Mutating a minibinder against a Nostocales TPR repeat protein

The target was the tetratricopeptide TPR_2 repeat protein from Nostocales.

Target sequence: MKGLKLVAAILVFGTLTFTPKAEAKSLFNTQQVIAQVPDSQTENPKDTETYFKRGFKRIESKDYRGAIEDFNQILKIEPNNAYAYVGRGLGNFCLDEYQAAKTDFDKAIEITPDIPYAYYFRGLTNFALKDKPAAIADLQKSFTLFKQEGNQEFAQKATDALQKIQES

Starting binder sequence: RRRRRRRGRRRIRRLREEMEEEFAAVDSEEDLRRVVRRLRRLLRRFAADIDDDEDDIILVAFLFLFVAYYAERKTRRLRRRR

Predicted structure:
């Protein structure tokens, strides 16, 4: 996959070469989060919520490409909105665009590492990409997070998925 | 089974609409906690009733994300008023 070399180098550089603490802190400089972006005060927050609502309605009606467009609009306004990355990842997952879905779930987890649905669907995505060890690890993490939230129903779905993957 | 799937989707749509109305009416952090607790309880009850239909699992997962998204945004707005 020669075209992925640049993307992989960026991810590997960020995880391998570094003092992750210093680099992560630089990336999460509070000035950038608060002072530069937004000014969500100067953007209309209603526009972001409107796109989120329509994105969901489009998933509900199986307009997955339209949903991705709506989540893209949120990300133009709020580039660190983890929920928009999960939403776009779900749209890509429903289109069987598993690499794009994985990239979106990776970003959501980087921003907010305790969204259980991001691990659950990244686990299913990694299994579709034939990465069984990554799928198992993600589904185990999702199980732990679902239990911590008291969501026994989705904890059971994670268990069911783990059993099916381990029997394959 | 087609009938059950259609009825399930109507329930999902109504849950989404109810969630939007309840979050719009939140005026305090106490209201927000009560609404989030109620909506999560309704979603867990609905999740217990869905079959292993992957479309419904995706939609219910998205409704939980919707609750989390709106709760975070309302928390930020309520804290800015302080």
């Amino acid at each position: 996959m020669k075209g992925l070399k640049l993307v992989a180098a960026i991810l590997v550089f960020g995880t391998l070469t570094f003092t992750p603490k210093a680099e992560a802190k630089s990336l999460f400089n509070t000035q950038q989060v608060i002072a530069q972006v937004p000014d969500s005060q100067t953007e209309n927050p209603k526009d972001t919520e409107t796109y989120f609502k329509r994105g969901f309605k489009r998933i509900e009606s199986k307009d997955y490409r339209g949903a991705i467009e709506d989540f893209n609009q949120i990300l133009k306004i709020e580039p660190n909105n983890a929920y928009a990355y999960v939403g776009r990842g779900l749209g890509n997952f429903c289109l069987d665009e598993y690499q794009a879905a994985k990239t979106d779930f990776d970003k959501a987890i980087e921003i907010t590492p305790d969204i259980p649905y991001a691990y659950y669907f990244r686990g299913l995505t990694n299994f579709a990409l034939k990465d069984k060890p990554a799928a198992i690890a993600d589904l185990q993490k999702s199980f732990t997070l679902f239990k911590q939230e008291g969501n026994q129903e989705f904890a059971q779905k994670a268990t069911d998925a783990l059993q099916k993957i381990q029997e394959s | 089974r087609r009938r059950r799937r259609r009825r399930g989707r109507r329930r999902i749509r109504r849950l989404r609409e109810e969630m939007e109305e309840e979050f719009a009416a939140v005026d305090s952090e106490e209201d927000l906690r009560r609404v989030v607790r109620r909506l999560r309880r309704l979603l867990r009850r609905f999740a217990a009733d869905i079959d292993d239909d992957e479309d419904d699992i995706i939609l219910v997962a998205f409704l939980f994300l919707f609750v989390a998204y709106y709760a975070e945004r309302k928390t930020r707005r309520l804290r800015r008023r302080r």

All structures here were computed models of the binder with its target, so the binding outcomes are predictions, not measurements.

Round 1 changed the binder's Asp51 to Gly, Asp55 to Glu and Tyr69 to Phe. Asp51, in a loop, had grazed target Lys157. On helix 3, Asp55 had formed a salt bridge with target Lys62, and Tyr69 had rested against target Glu49, Phe52 and Tyr83. Predicted binding improved, and this variant became the parent sequence. Gly51 made a backbone hydrogen bond to target Lys157, Glu55 kept the salt bridge, and Phe69 added target Thr48 to the ring's contacts. Glycine's flexibility may have let the loop settle against the target, though no mutation was tested alone.

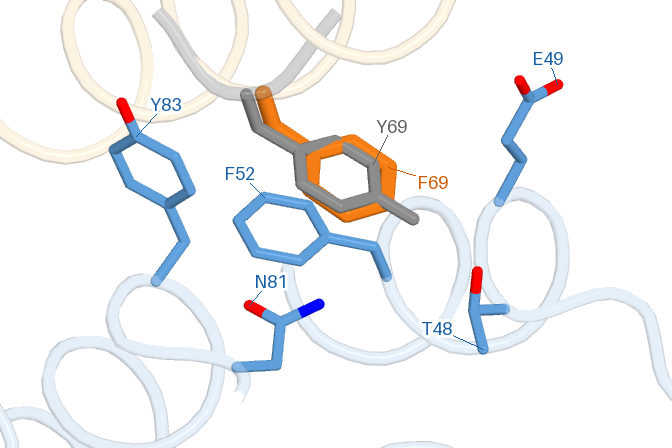
Tyr69 to Phe near target Thr48, Glu49, Phe52 and Tyr83, with the old side chain gray, the new one orange and target residues blue. Each close-up shows one of several predicted models, with close polar atoms joined by dashes; the text counts only contacts that most of the models share.

Round 2 tried Arg44 to Asn, Gly51 to Glu, Phe62 to Tyr and Phe66 to Trp. Arg44 had paired with target Glu153, and Gly51 with target Lys157. Phe62 had occupied a target pocket lined by Phe56, Ile59, Phe71, Gly87 and Leu90, while Phe66 lay on target Phe52, Lys53 and Phe56. The mutations weakened modelled binding. The binder shifted, and the salt bridge at 44 and hydrogen bond at 51 disappeared. Tyr62 hydrogen-bonded to the backbone of target Gly87 and Gly91, which perhaps did not repay the cost of burying a hydroxyl.

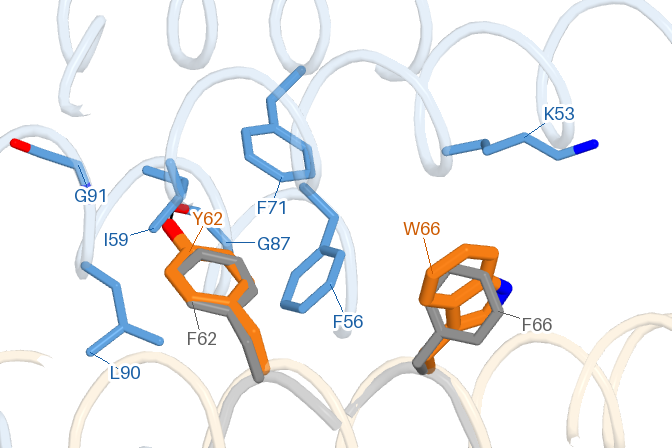
Phe62 to Tyr and Phe66 to Trp, with target Lys53, Phe56, Ile59, Gly87 and Leu90.

Round 3 changed Gly51 to Trp, Ala61 to Asp and Phe66 to Val. Gly51 had bonded to target Lys157, Ala61 had nestled among target Tyr117, Phe121 and Phe154, and Phe66 had covered target Phe52 and Phe56. With these mutations, engagement was predicted to be severely impaired. The binder could not be placed reliably, leaving no contacts to interpret. Forcing a charged aspartate among aromatic rings was one plausible cause.

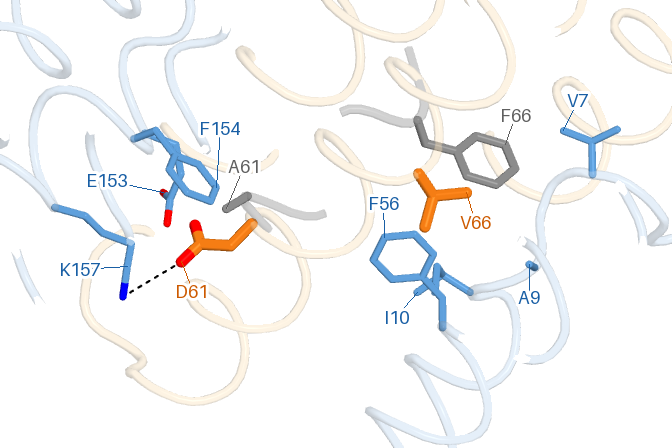
Ala61 to Asp and Phe66 to Val, with target residues including Phe56, Glu153 and Phe154.

Round 4 changed Arg13 to Tyr and Arg16 to Met on helix 1, and Arg40 to Phe on helix 2. Arg13 had brushed target Glu60, Arg16 had formed a salt bridge with it, and Arg40 had paired with target Glu149. This form was expected to grip about as tightly as the parent sequence, which was kept. In a shifted pose, Tyr13 hydrogen-bonded to target Glu60, Met16 lay along target Lys53, Phe56 and Lys57, and Phe40 met target Glu149 and Asn151. The new contacts apparently offset the lost salt bridges.

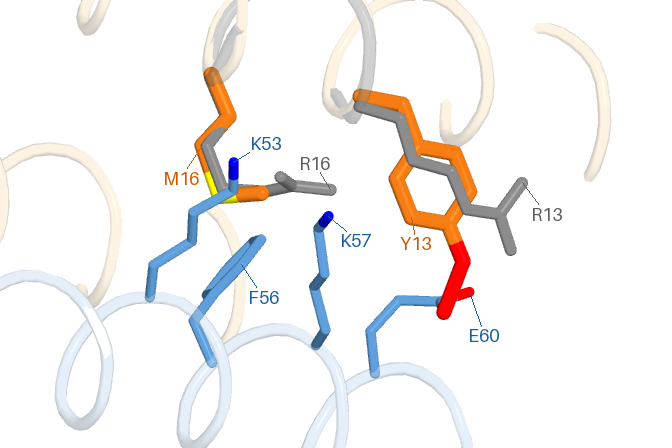
Arg13 to Tyr and Arg16 to Met beside target Lys53, Phe56, Lys57 and Glu60.

Round 5 changed Ile58 to His, Phe62 to Tyr, Phe69 to Pro and Tyr70 to Phe, all on helix 3. Ile58 had touched target Phe93, Cys94 and Phe121, Phe62 had filled its pocket, Phe69 had met target Phe52 and Tyr83, and Tyr70 had leaned on target Glu49. Afterwards, the binder was predicted to bind far less tightly. No trustworthy pose emerged. Proline may have distorted the helix while removing an aromatic contact, and His58 and Tyr62 brought polar groups to greasy sites.

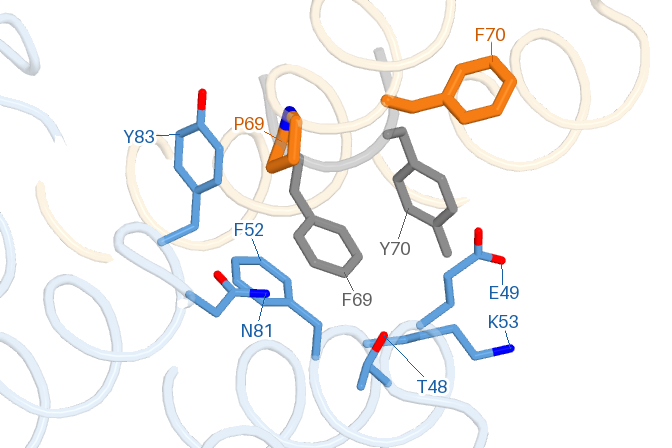
Phe69 to Pro and Tyr70 to Phe, with target Glu49, Phe52, Lys53 and Tyr83.

Round 6 tried Ile58 to Met, Leu65 to Ala and Glu72 to Gln. Ile58 had sat against target Phe93, Cys94 and Phe121, Leu65 against target Val86, and Glu72 at the edge of target Tyr83. The computed association was much weaker than in the parent sequence. The binder moved, and although Met58 added target Leu90, Ala65 no longer reached target Val86 and Gln72 made only glancing contacts. Losing leucine's bulk in the middle of the helix seemed the likeliest explanation.

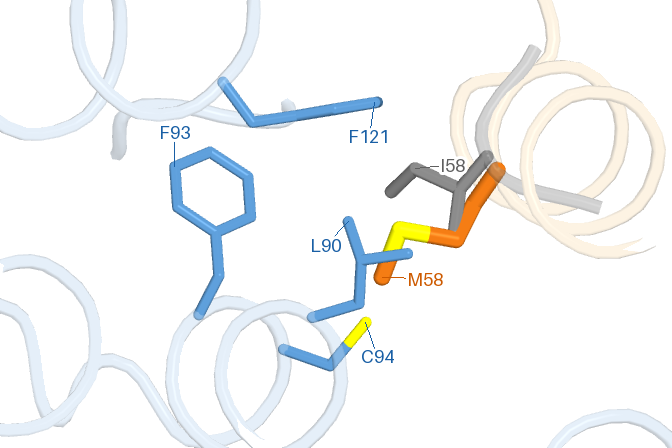
Ile58 to Met among target Leu90, Phe93, Cys94 and Phe121.

Round 7 changed Arg9 to Asp, Arg40 to Trp and Phe69 to Lys. Arg9 had been near the like charge of target Lys62, Arg40 had paired with target Glu149, and Phe69 had contacted target Thr48, Glu49, Phe52 and Tyr83. In predicted binding, this variant was badly impaired. The pose shifted, Trp40 lay on target Asn151, and Lys69 retained only target Phe52. Losing the ring at 69 probably outweighed any relief of charge repulsion at 9.

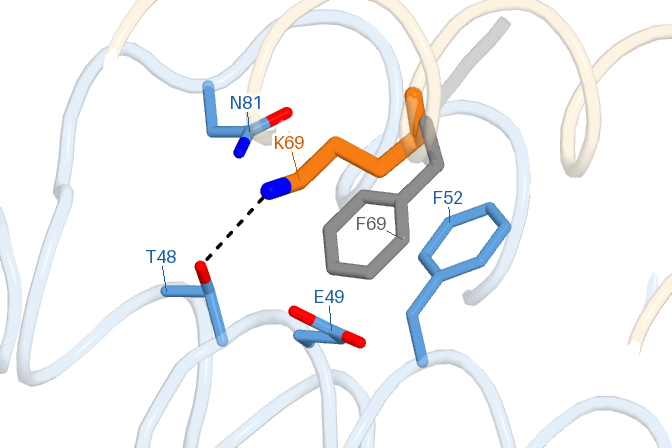
Phe69 to Lys near target Thr48, Glu49, Phe52 and Asn81.

Round 8 changed Arg44 to Lys, Glu54 to Asp, Ala61 to Tyr and Leu63 to Ile. Arg44 had paired with target Glu153, Glu54 had no consistent partner, Ala61 had faced target Tyr117, Phe121 and Phe154, and Leu63 had touched target Phe56. The effect was to weaken modelled binding greatly. Ile63 kept its partner, but Tyr61 held only target Phe121, the salt bridge at 44 was gone, and the displaced binder met the target's N-terminal region. Tyrosine was probably too large for the space alanine had occupied.

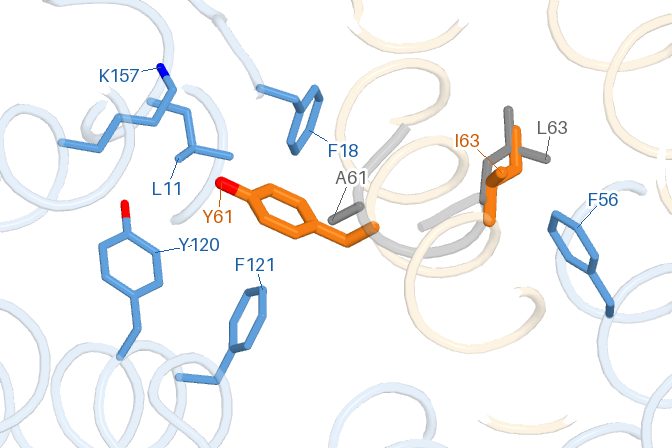
Ala61 to Tyr and Leu63 to Ile, with target Phe56, Tyr120, Phe121 and Lys157.

Round 9 tried Glu54 to Trp, Phe62 to Tyr and Phe64 to Ile. Glu54 had lacked a lasting contact, Phe62 had sat in its pocket, and Phe64 had lain on target Tyr117 and Phe154. With this set, predicted engagement fell sharply. In the altered pose, Trp54 and Ile64 met target Lys5 and Leu16 respectively, and Tyr62 again bonded to the target backbone. The buried hydroxyl and the lost aromatic packing at 64 could both have contributed.

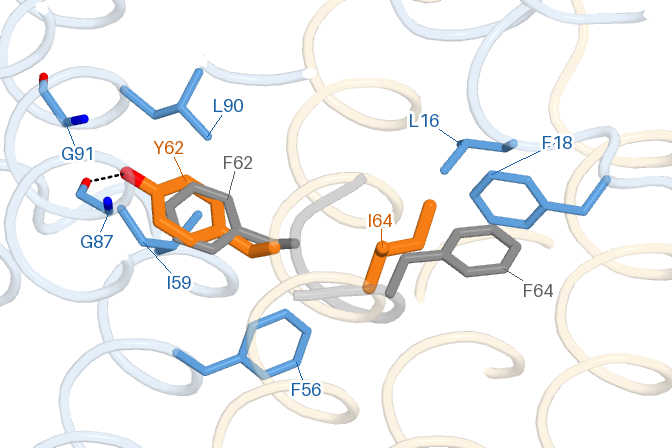
Phe62 to Tyr and Phe64 to Ile, with target Leu16, Phe56, Gly87 and Gly91.

Round 10 changed Glu20 to Asn, Phe69 to Tyr and Glu72 to Asp. Glu20 had touched target Lys53, Phe69 had rested by target Phe52 and Tyr83, and Glu72 had skimmed that same tyrosine. This form gripped about as tightly in the prediction, and the parent sequence stayed. Asn20 and Asp72 met the same partners, while Tyr69 kept the aromatic contacts and hydrogen-bonded to target Thr48 and the backbone of target Glu49. Either ring seemed acceptable at 69.

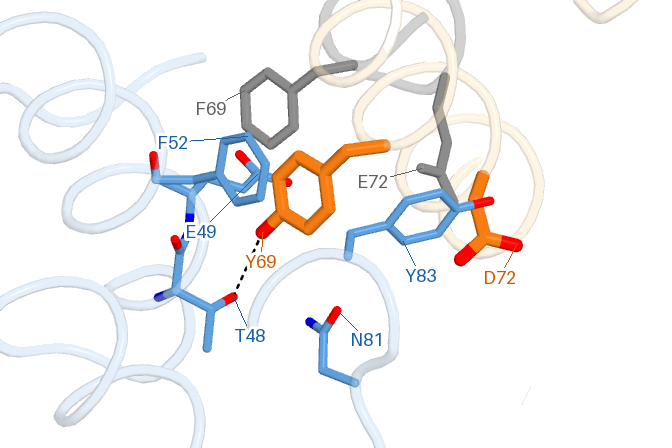
Phe69 to Tyr and Glu72 to Asp beside target Thr48, Glu49, Phe52 and Tyr83.

Round 11 changed Arg13 to Leu, Ala68 to Pro and Arg76 to Ala. Ala68 had pressed against target Tyr83, while Arg13 and Arg76 had only brushed target Glu60 and Glu78 respectively. The resulting binder was expected to bind less tightly. Leu13 lay against target Glu60 and Pro68 still met target Tyr83, but Ala76 had no partner, and binder Arg16 and Arg44 lost their salt bridges. Proline cannot donate a backbone hydrogen bond and may have strained helix 3.

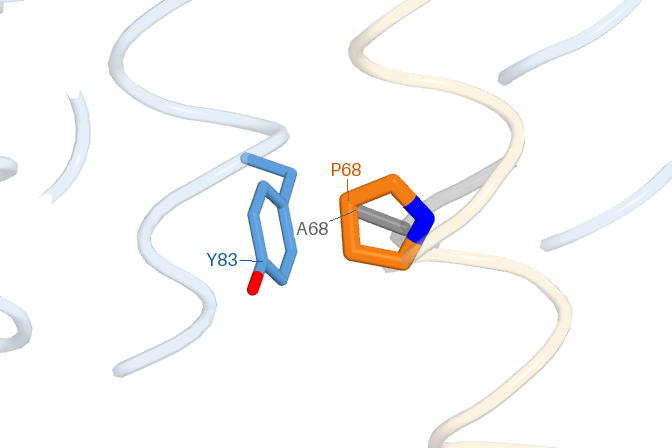
Ala68 to Pro next to target Tyr83.

Round 12 tried Leu63 to Tyr, Phe64 to Tyr and Tyr70 to Asn. Leu63 had contacted target Phe56, Phe64 had met target Tyr117 and Phe154, and Tyr70 had touched target Glu49. The modelled association was weaker than in the parent sequence. Both new tyrosines kept the old contacts, and Tyr63 added a hydrogen bond to target Glu60. However, Asn70 lost touch with the target and binder Arg44 lost its salt bridge, which may have cost more than was gained.

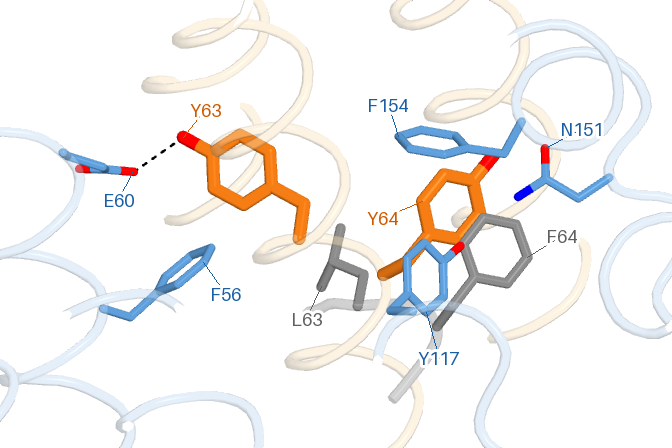
Leu63 to Tyr and Phe64 to Tyr, with target Phe56, Glu60, Tyr117 and Phe154.

Round 13 changed Glu54 to Met, Phe66 to Tyr and Tyr70 to Leu. Glu54 had no regular partner, Phe66 had covered target Phe52, Lys53 and Phe56, and Tyr70 had leaned on target Glu49. Predicted binding improved, making this the new parent sequence. Met54 reached target Leu124, while Tyr66 and Leu70 preserved the earlier contacts. A flexible nonpolar chain at 54 plausibly extended the hydrophobic interface, though a new salt bridge from binder Asp52 to target Lys164 may also have helped.

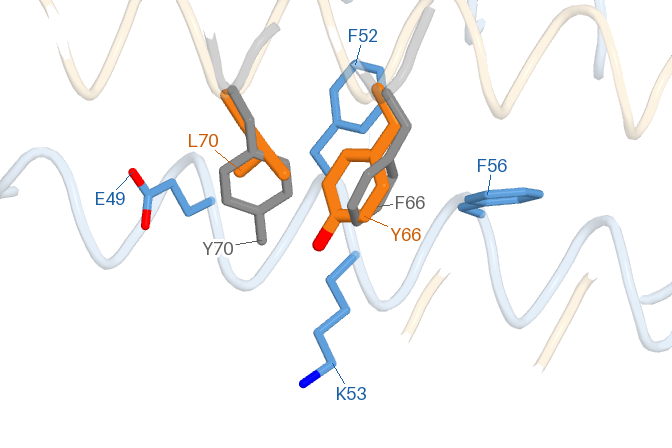
Phe66 to Tyr and Tyr70 to Leu against target Glu49, Phe52, Lys53 and Phe56.

Round 14 changed Gly8 to Ile, Asp31 to Glu, Phe62 to Leu and Arg73 to Lys. Gly8 and Asp31 had made no lasting target contact, Phe62 had filled its pocket, and Arg73 had bonded to target Thr48 and Glu78. These mutations strengthened computed binding and were carried forward. Leu62 touched target Phe56, Ile59 and Leu90 without reaching target Phe71 or Gly87, and Lys73 kept the polar bonds. Binder Ile12, Arg13 and Ile58 gained contacts with target Phe56, Glu60 and Leu90 respectively. The smaller leucine may have let its neighbours settle closer. Ile8 and Glu31 stayed off the interface but could have stabilized their helices.

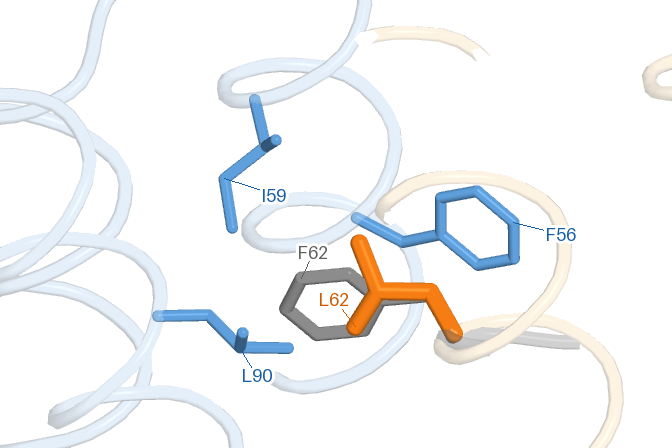
Phe62 to Leu among target Phe56, Ile59 and Leu90.

Round 15 tried Ala48 to Lys, Leu62 to Thr, Phe69 to Leu and Arg77 to Glu. Ala48 had grazed target Glu153, Leu62 had occupied the pocket, Phe69 had spanned the patch around target Phe52 and Tyr83, and Arg77 had paired with target Glu49. With these mutations, engagement was predicted to be impaired. The pose shifted, Thr62 kept only target Phe56, Leu69 kept only target Phe52, and the salt bridge at 77 vanished. Smaller side chains probably underfilled both sites, and the charge reversal was a poor match for an acidic partner.

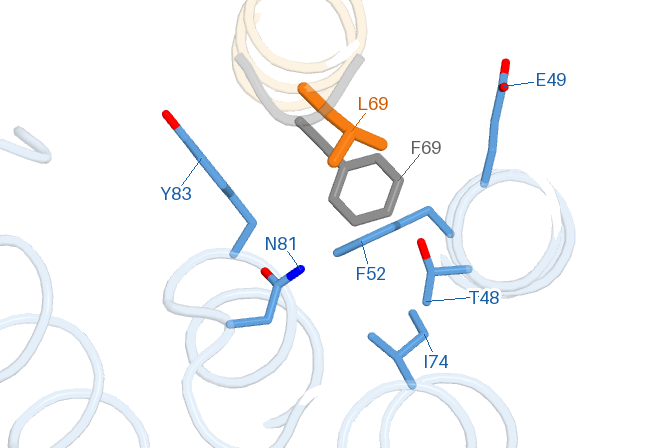
Phe69 to Leu near target Thr48, Glu49, Phe52 and Tyr83.

The best design overall came from round 14 and was predicted to bind far better than the starting binder. It combined the mutations of rounds 1, 13 and 14.

Final binder sequence: RRRRRRRIRRRIRRLREEMEEEFAAVDSEEELRRVVRRLRRLLRRFAADIGDDMEDIILVALLFLYVAFLAEKKTRRLRRRR

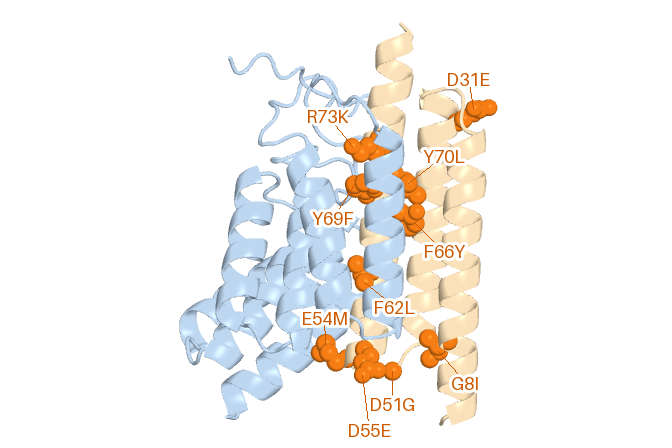
The whole final complex, with the target pale blue, the binder pale orange and side chains that differ from the start as orange spheres.

Since mutations always came in groups, the preferences at single positions remained inferences. The predictions favored a largely nonpolar face on binder helix 3. That meant Met54 against target Leu124, Ile58 by target Phe93 and Phe121, a small Ala61 against target Tyr117 and Phe121, and Leu62 between target Phe56, Ile59 and Leu90. Further along, they favored Phe64 on target Tyr117, leucine's bulk at 65 on target Val86, and Phe or Tyr at 66 and 69 around target Phe52. At the edges, the best model had Gly51 bonding to target Lys157, an acidic residue at 55 facing target Lys62, and basic residues at 73 and 77 facing target Glu78 and Glu49.

The predictions disfavored variants with charge or bulk at binder position 61, Tyr or Thr at 62, a shortened side chain at 65, no aromatic ring at 64, 66 or 69, or proline within helix 3. Extra hydrogen bonds did not reliably improve predicted binding, and nonpolar side chains of a fitting size appeared to matter more.